Biochemist: The target is a phage tail assembly protein from Rhizobium leguminosarum: MITYQLSKPVEHGGHTYQNLSFRAPETGDLIAAEQFKGQISQTVAMLAMMSDVPLPAFKRVPLRELYQIMELTKDFLGNALATTGD

The starting binder is an antibody Fv, numbered sequentially along each chain: VH: QVQLQQPGAELVQPGTSVRLSCKASGYIENTLLAHWVKQRPGQGLEWIGEILIVKGLTNYNEKFKTKATLTVDKSSSTAYMQLSSLTSEDSAVYYCTRNSEDHRVFAYWGQGTLVTVSA VL: DIQMTQSPASLSASVGETVTITCRASGNIEDELAWYQQKQGKSPQLLVYNANNLADGVPSRFSGSESGTQYSLKINSLQPEDFGSYYCQHYDVGSSTFGSGTKLELK

A model of the two together, with the target as the first chain:
Amino acid sequence: MITYQLSKPVEHGGHTYQNLSFRAPETGDLIAAEQFKGQISQTVAMLAMMSDVPLPAFKRVPLRELYQIMELTKDFLGNALATTGD
Amino acid sequence: QVQLQQPGAELVQPGTSVRLSCKASGYIENTLLAHWVKQRPGQGLEWIGEILIVKGLTNYNEKFKTKATLTVDKSSSTAYMQLSSLTSEDSAVYYCTRNSEDHRVFAYWGQGTLVTVSA
Amino acid sequence: DIQMTQSPASLSASVGETVTITCRASGNIEDELAWYQQKQGKSPQLLVYNANNLADGVPSRFSGSESGTQYSLKINSLQPEDFGSYYCQHYDVGSSTFGSGTKLELK
Repeated sequence: MITYQLSKPVEHGGHTYQNLSFRAPETGDLIAAEQFKGQISQTVAMLAMMSDVPLPAFKRVPLRELYQIMELTKDFLGNALATTGD
Repeated sequence: QVQLQQPGAELVQPGTSVRLSCKASGYIENTLLAHWVKQRPGQGLEWIGEILIVKGLTNYNEKFKTKATLTVDKSSSTAYMQLSSLTSEDSAVYYCTRNSEDHRVFAYWGQGTLVTVSA
Repeated sequence: DIQMTQSPASLSASVGETVTITCRASGNIEDELAWYQQKQGKSPQLLVYNANNLADGVPSRFSGSESGTQYSLKINSLQPEDFGSYYCQHYDVGSSTFGSGTKLELK
């Protein structure tokens, strides 16, 4: 479980998101993420599911903080997105 | 204070490929997403795709998925776009852009590269 | 995919007039809308982001607004440097759609 506090809350659908908790990804997350076209979109979808944040809300996370989250979760996302252009 | 440097023009032959470059300088630490935009003469703007500079991860407009390949050289903060199998329909100005600090909007624009595809 | 329908395609106006350019989204895009100005022979420049926020350095005579799926750019008291082309843009992760543009010409 990896935690991250957004610098500002994200509001969506009457819910507020600021303290995020990321579990390790499961096979179902990978299958669901494959429905999205593009490496960036699949990564964002994976992180949304791992944190139980709806994708429309997670898309509002600022890019700078997305990078920080990606660094924190990189061991979870390791080979999960092996086709990403490393 | 972000500057994006692109070559002014490329003259290429049909059926070949070309690689366009876009080098960023200035306060680039938070301009993490690069985009490419096509503009044919006298026409509007078309988004080609985006690349996360540090990770090299991409998204493409489906229209350009087989036409364009985006890459990045992290050490020089240079984004690249290769256009393949060139035809006259690829003759256009190609802009690179970078996001603002916390938003995905196209805050910084290069001057564009004019690609001319002629026999 | 979201489509952006921009109108009018062209507009003639005099210095000192007030004009409004509109974009209509084919679906809900909330505030993920930007406006750009492109002067002839130059690259586009950001005017408005998040539907109604002025970018740094943009004169206050520019303003953006939204109502439902309709988005407007208003230019009060046109100046000579305001003539050129204007584009709206919907931006999202993995998607960016520009309107077809509005050419603003001196009457």

Where do they meet?

Structural biologist: Heavy CDR-H2 lies against target G38 to S41 and the helical residues Y67, M70 and E71. CDR-H1 and CDR-H3 meet around target L63, while light-chain acids pair with target K59 and R60. These structures and all the binding effects, however plausible, are predictions, not measurements.

Biochemist: What happens with N to Y at heavy position 59, plus D to S at light position 92?

Structural biologist: Heavy N59, in CDR-H2, hydrogen-bonds to target I40 and S41; light D92, in CDR-L3, pairs with target K59. Predicted affinity decreases sharply. No reliable pose emerges, and the edits' effects cannot be separated.

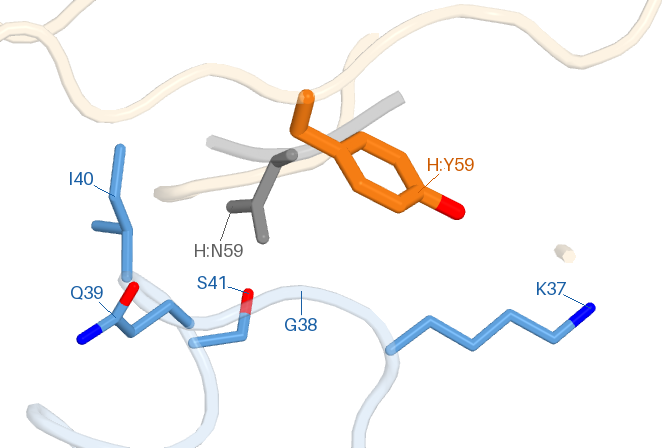
N to Y at heavy position 59 beside target K37 to S41, with the old side chain gray, the new orange and target residues blue. Only one of the repeated predictions is pictured each time, with dashes for its possible hydrogen bonds; only those that persist from model to model count as bonds in the text.

Biochemist: And N to P at heavy position 59, alone?

Structural biologist: This replaces the same asparagine, which also rests against target G38. Again there is a large decrease in predicted affinity. The pose is uncertain, but proline lacks the hydrogen-bonding amide, a likely cause.

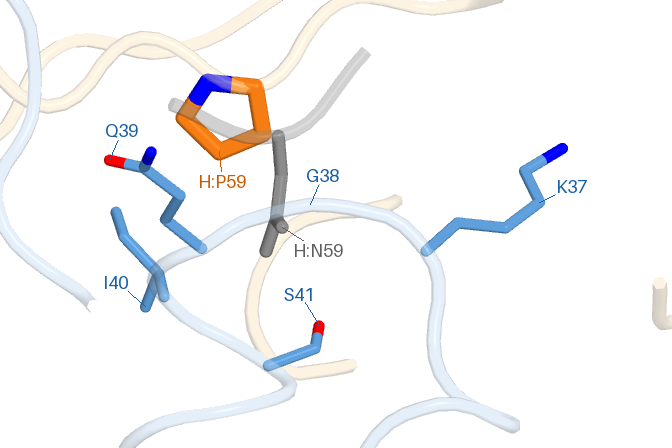
N to P at heavy position 59, with target K37 to S41.

Biochemist: What about E to K at heavy position 101 with E to I at light position 30?

Structural biologist: Heavy E101, in CDR-H3, grazes target R64; light E30, in CDR-L1, forms a salt bridge with target R60. Predicted affinity is essentially unchanged, so the parent stays. The lysine finds no stable partner and the isoleucine only brushes R60. Perhaps light D31, which also pairs with that arginine, suffices.

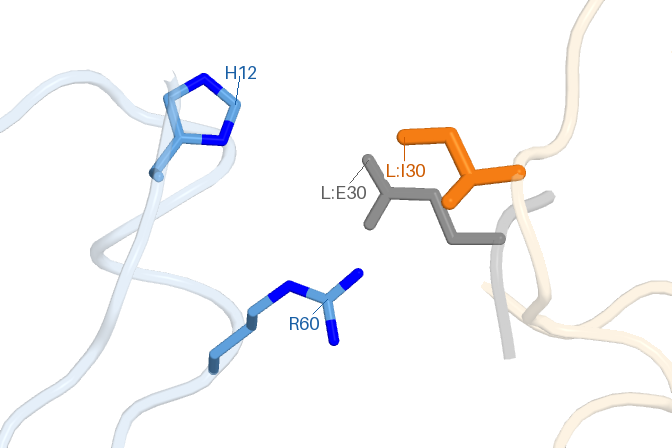
E to I at light position 30, with target H12 and R60.

Biochemist: How about N to D at heavy position 30 and R to W at heavy position 104?

Structural biologist: Heavy N30, in CDR-H1, just reaches target R64. Heavy R104, in CDR-H3, touches target L63 and hydrogen-bonds to the backbone of target K59. Predicted affinity increases, and this variant becomes the parent. The aspartate forms a salt bridge with R64, while the tryptophan nestles against target I40, L63 and L66. An aromatic ring plausibly suits that hydrophobic patch, though neither edit is isolated.

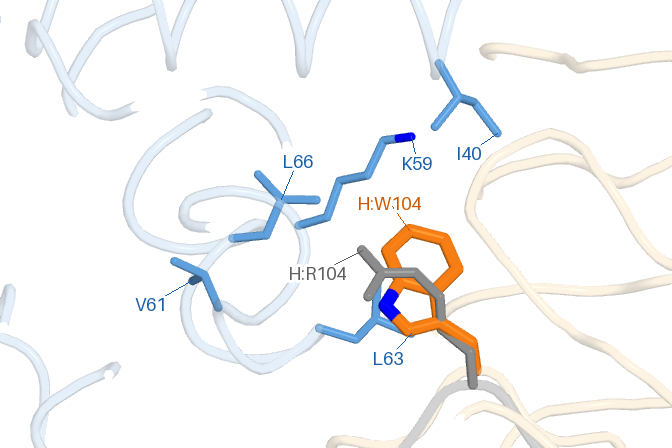
R to W at heavy position 104, with target I40, K59, L63 and L66.

Biochemist: Take L to Y at heavy position 57 and D to N at heavy position 102.

Structural biologist: Heavy L57, in CDR-H2, contacts target Q39 and A82. Heavy D102, in CDR-H3, touches target P62, shares a backbone hydrogen bond with L63 and pairs with R64. Here predicted affinity decreases. The tyrosine keeps only Q39 and the asparagine only P62, while other hydrogen bonds to target Q39 and Y67 disappear. Either edit could be responsible.

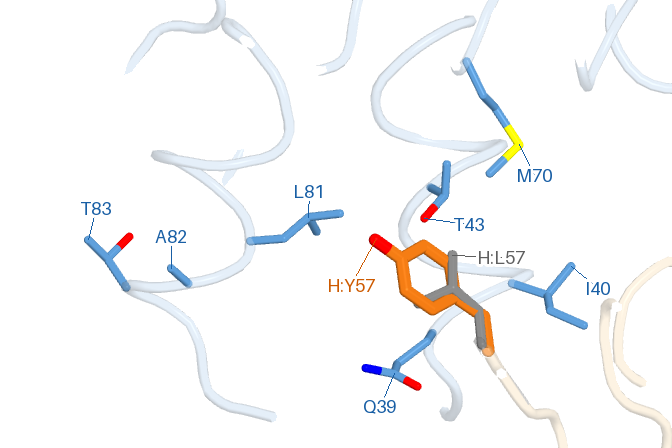
L to Y at heavy position 57, with target Q39, T43 and A82.

Biochemist: What of D back to N at heavy position 30, with Y to F at light position 91?

Structural biologist: Heavy D30 pairs with target R64; light Y91, in CDR-L3, has no consistent target contact. The pair decreases predicted affinity. The salt bridge goes, the phenylalanine finds no partner, and some heavy-chain contacts with target L63 and Y67 vanish. The light edit might act indirectly through loop packing, so the bridge need not be the cause.

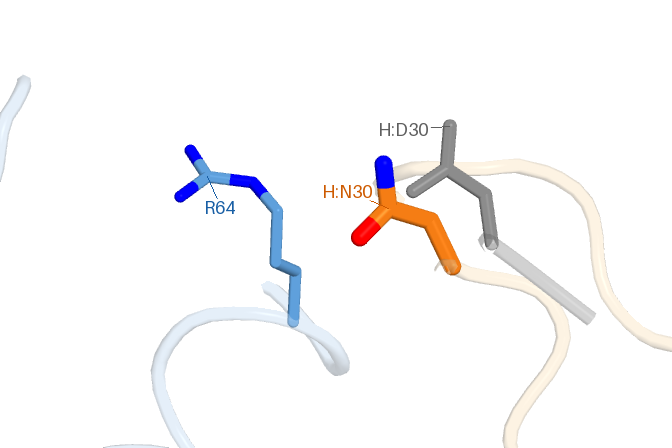
D to N at heavy position 30, with target R64.

Biochemist: And K to F at heavy position 55?

Structural biologist: This CDR-H2 lysine lies along target Y67 and M70, pairs with E71 and makes a backbone hydrogen bond to T83. Predicted affinity increases, and the edit is carried forward. The phenylalanine rests against target Y67, M70 and E71. Covering this largely nonpolar surface with a ring seems worth more than the salt bridge.

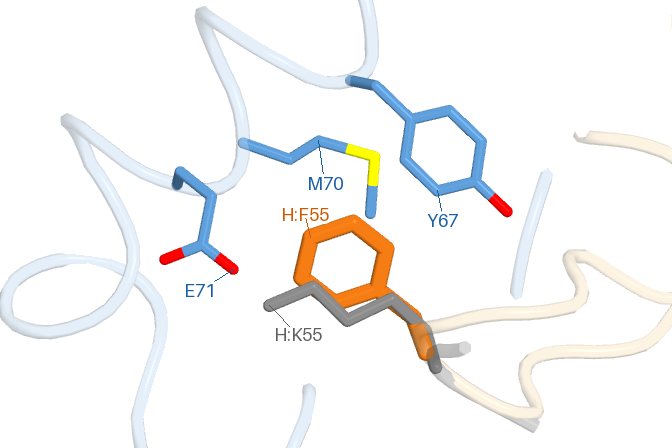
K to F at heavy position 55, with target Y67, M70 and E71.

Biochemist: What does N to H at heavy position 59 do?

Structural biologist: The asparagine hydrogen-bonds to the backbone of target I40 and S41, and to the S41 side chain. Predicted affinity decreases steeply. Histidine instead contacts target K37 and G38, bonding to the K37 backbone. Together with the tyrosine and proline variants, this suggests that the site needs asparagine's particular size and geometry, beyond polarity alone.

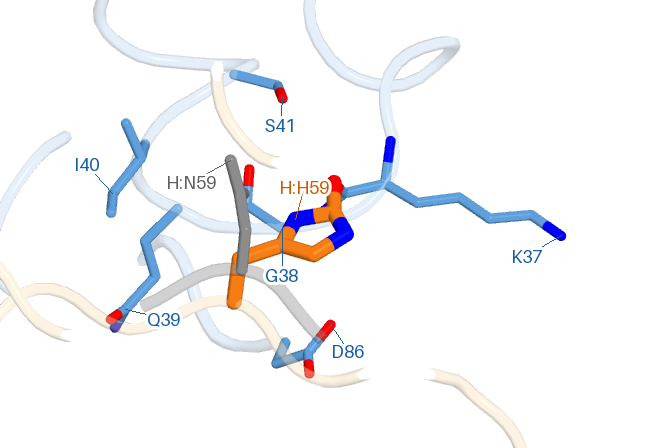
N to H at heavy position 59, with target K37 to S41.

Biochemist: How does V to F at heavy position 54 fare?

Structural biologist: The valine, in CDR-H2, leans on target Y67 and hydrogen-bonds to it through its backbone. Predicted affinity holds about steady, and the parent keeps valine. Phenylalanine makes the same contacts, so its extra bulk apparently adds little.

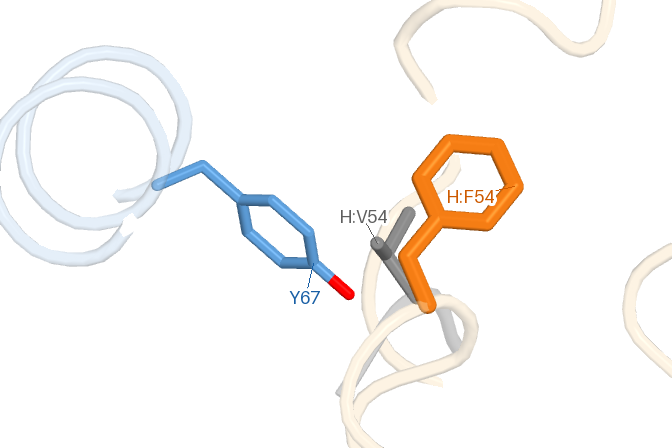
V to F at heavy position 54, with target Y67.

Biochemist: And L to Y at heavy position 33?

Structural biologist: That CDR-H1 leucine sits against target L63. The edit greatly decreases predicted affinity. Tyrosine still touches L63, so the contacts don't explain the size of the loss. A larger side chain with a hydroxyl may fit this hydrophobic spot poorly.

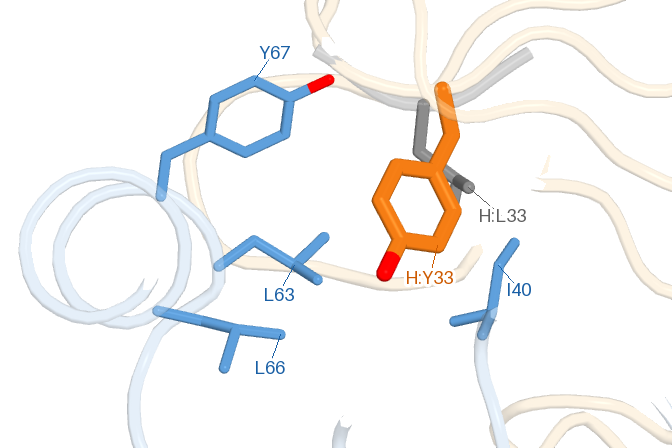
L to Y at heavy position 33, with target I40, L63, L66 and Y67.

Biochemist: What about N to A at heavy position 99?

Structural biologist: This CDR-H3 asparagine also contacts target L63. Predicted affinity hardly moves, and the edit is not kept. Alanine only skims L63, while heavy E101 gains a backbone hydrogen bond with target R64. The original contact seems minor or replaceable.

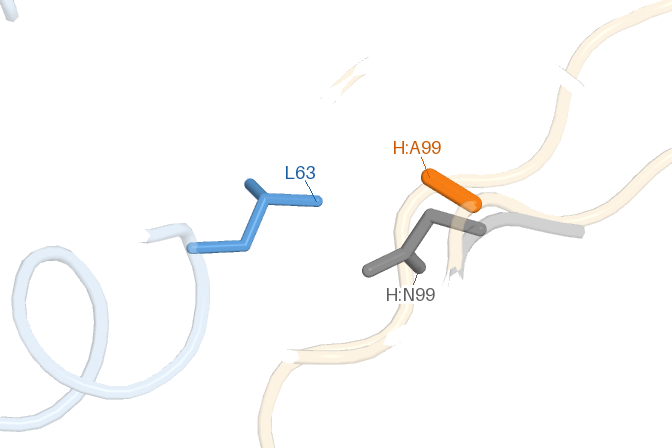
N to A at heavy position 99, with target L63.

Biochemist: Consider E to W at light position 32.

Structural biologist: The glutamate, in CDR-L1, makes no lasting contact with the target. Predicted affinity increases, making this variant the parent. Tryptophan lies against target K59 and R60; light E30 also gains a hydrogen bond to target H12, and light V93 reaches target I40. Lysine and arginine offer long aliphatic stems and positive charges, both suited to an aromatic face, which may explain the gain.

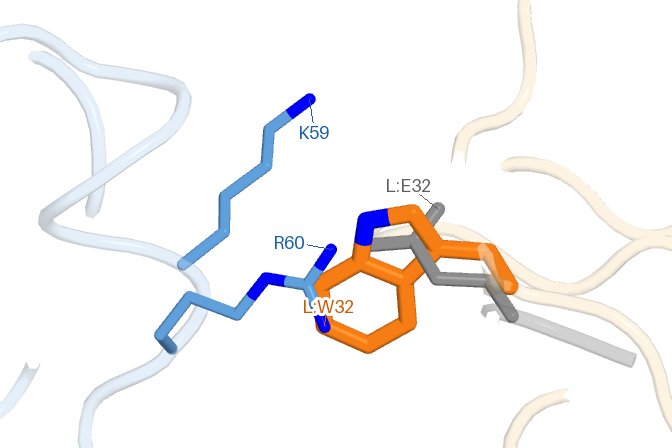
E to W at light position 32, with target K59 and R60.

Biochemist: What comes of D to Q at heavy position 30?

Structural biologist: The aspartate has its salt bridge to target R64. There is no appreciable change in predicted affinity, and the parent stands. Glutamine makes no persistent contact, so the bridge appears dispensable here. That hints that the accompanying edits mattered more in the earlier variants at this position.

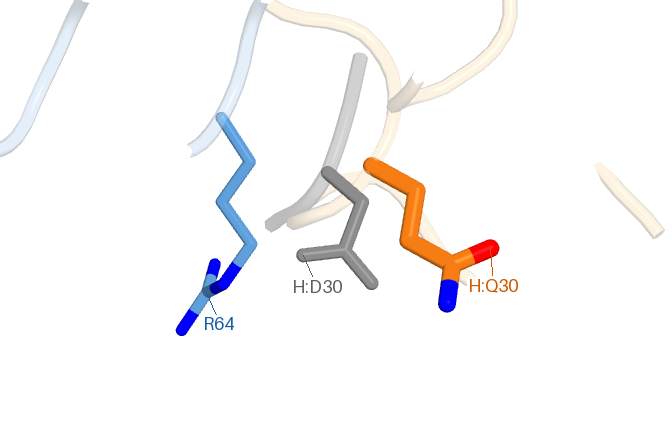
D to Q at heavy position 30, with target R64.

Biochemist: And E to K at heavy position 101, by itself?

Structural biologist: In this parent the glutamate has no regular target partner. Predicted affinity stays level, so glutamate remains. Lysine only grazes target L63 and R64, probably too loosely for the charge reversal to matter.

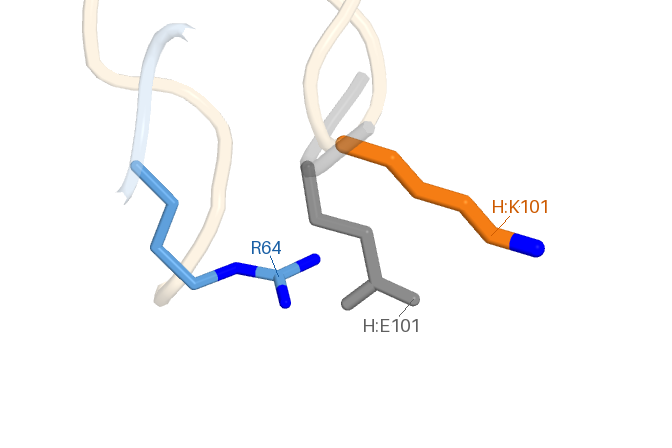
E to K at heavy position 101, with target R64.

Biochemist: What about I to W at heavy position 51 with V to S at light position 93?

Structural biologist: Heavy I51, in CDR-H2, brushes target I40; light V93, in CDR-L3, fits against target I40, S41 and K59. Predicted affinity decreases. The tryptophan remains marginal, the serine makes just a backbone hydrogen bond to S41, and heavy L33 loses target L63. Lost valine packing or a loop disturbed by tryptophan could each account for it.

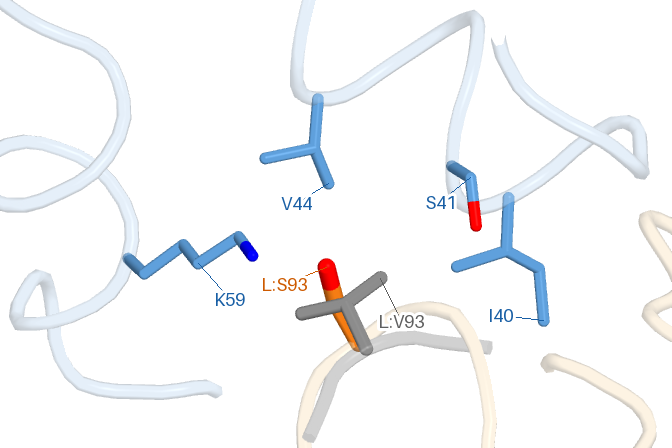
V to S at light position 93, with target I40, S41, V44 and K59.

Biochemist: Which design is best overall?

Structural biologist: The one carrying heavy D30, F55 and W104 with light W32. Its predicted affinity is far above the start's, and its interface is modelled with confidence: VH: QVQLQQPGAELVQPGTSVRLSCKASGYIEDTLLAHWVKQRPGQGLEWIGEILIVFGLTNYNEKFKTKATLTVDKSSSTAYMQLSSLTSEDSAVYYCTRNSEDHWVFAYWGQGTLVTVSA VL: DIQMTQSPASLSASVGETVTITCRASGNIEDWLAWYQQKQGKSPQLLVYNANNLADGVPSRFSGSESGTQYSLKINSLQPEDFGSYYCQHYDVGSSTFGSGTKLELK

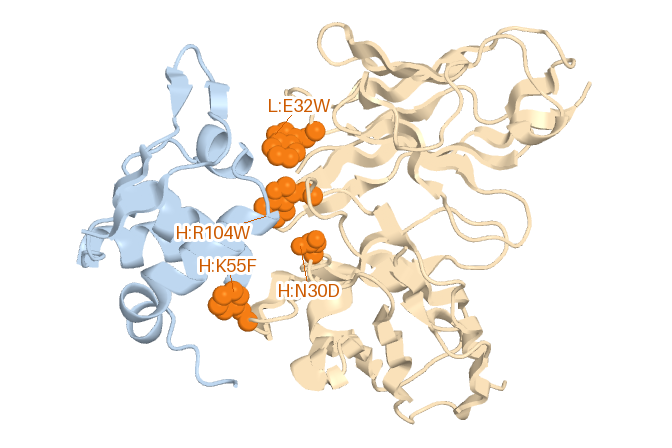
The final complex, with the target pale blue, the binder pale orange and side chains differing from the start as orange spheres.

Biochemist: So what does this target want from a binder?

Structural biologist: The predictions favor a precise polar anchor beside broad hydrophobic contact. The anchor is asparagine at heavy 59, which with heavy T58 hydrogen-bonds to target Q39 to S41. They favor aromatic rings at heavy 55, over target Y67 and M70, at light 32, against target K59 and R60, and probably at heavy 104, against target L63 and L66. Heavy 33 prefers leucine to tyrosine, so extra bulk is not welcome everywhere.

Heavy 30, 54, 99 and 101 and light 30 appear more tolerant, and several salt bridges look expendable. On weaker evidence from paired edits, the predictions favor keeping heavy I51, L57 and D102 and light Y91 and V93. Above all, they argue against replacing heavy N59 or crowding heavy 33.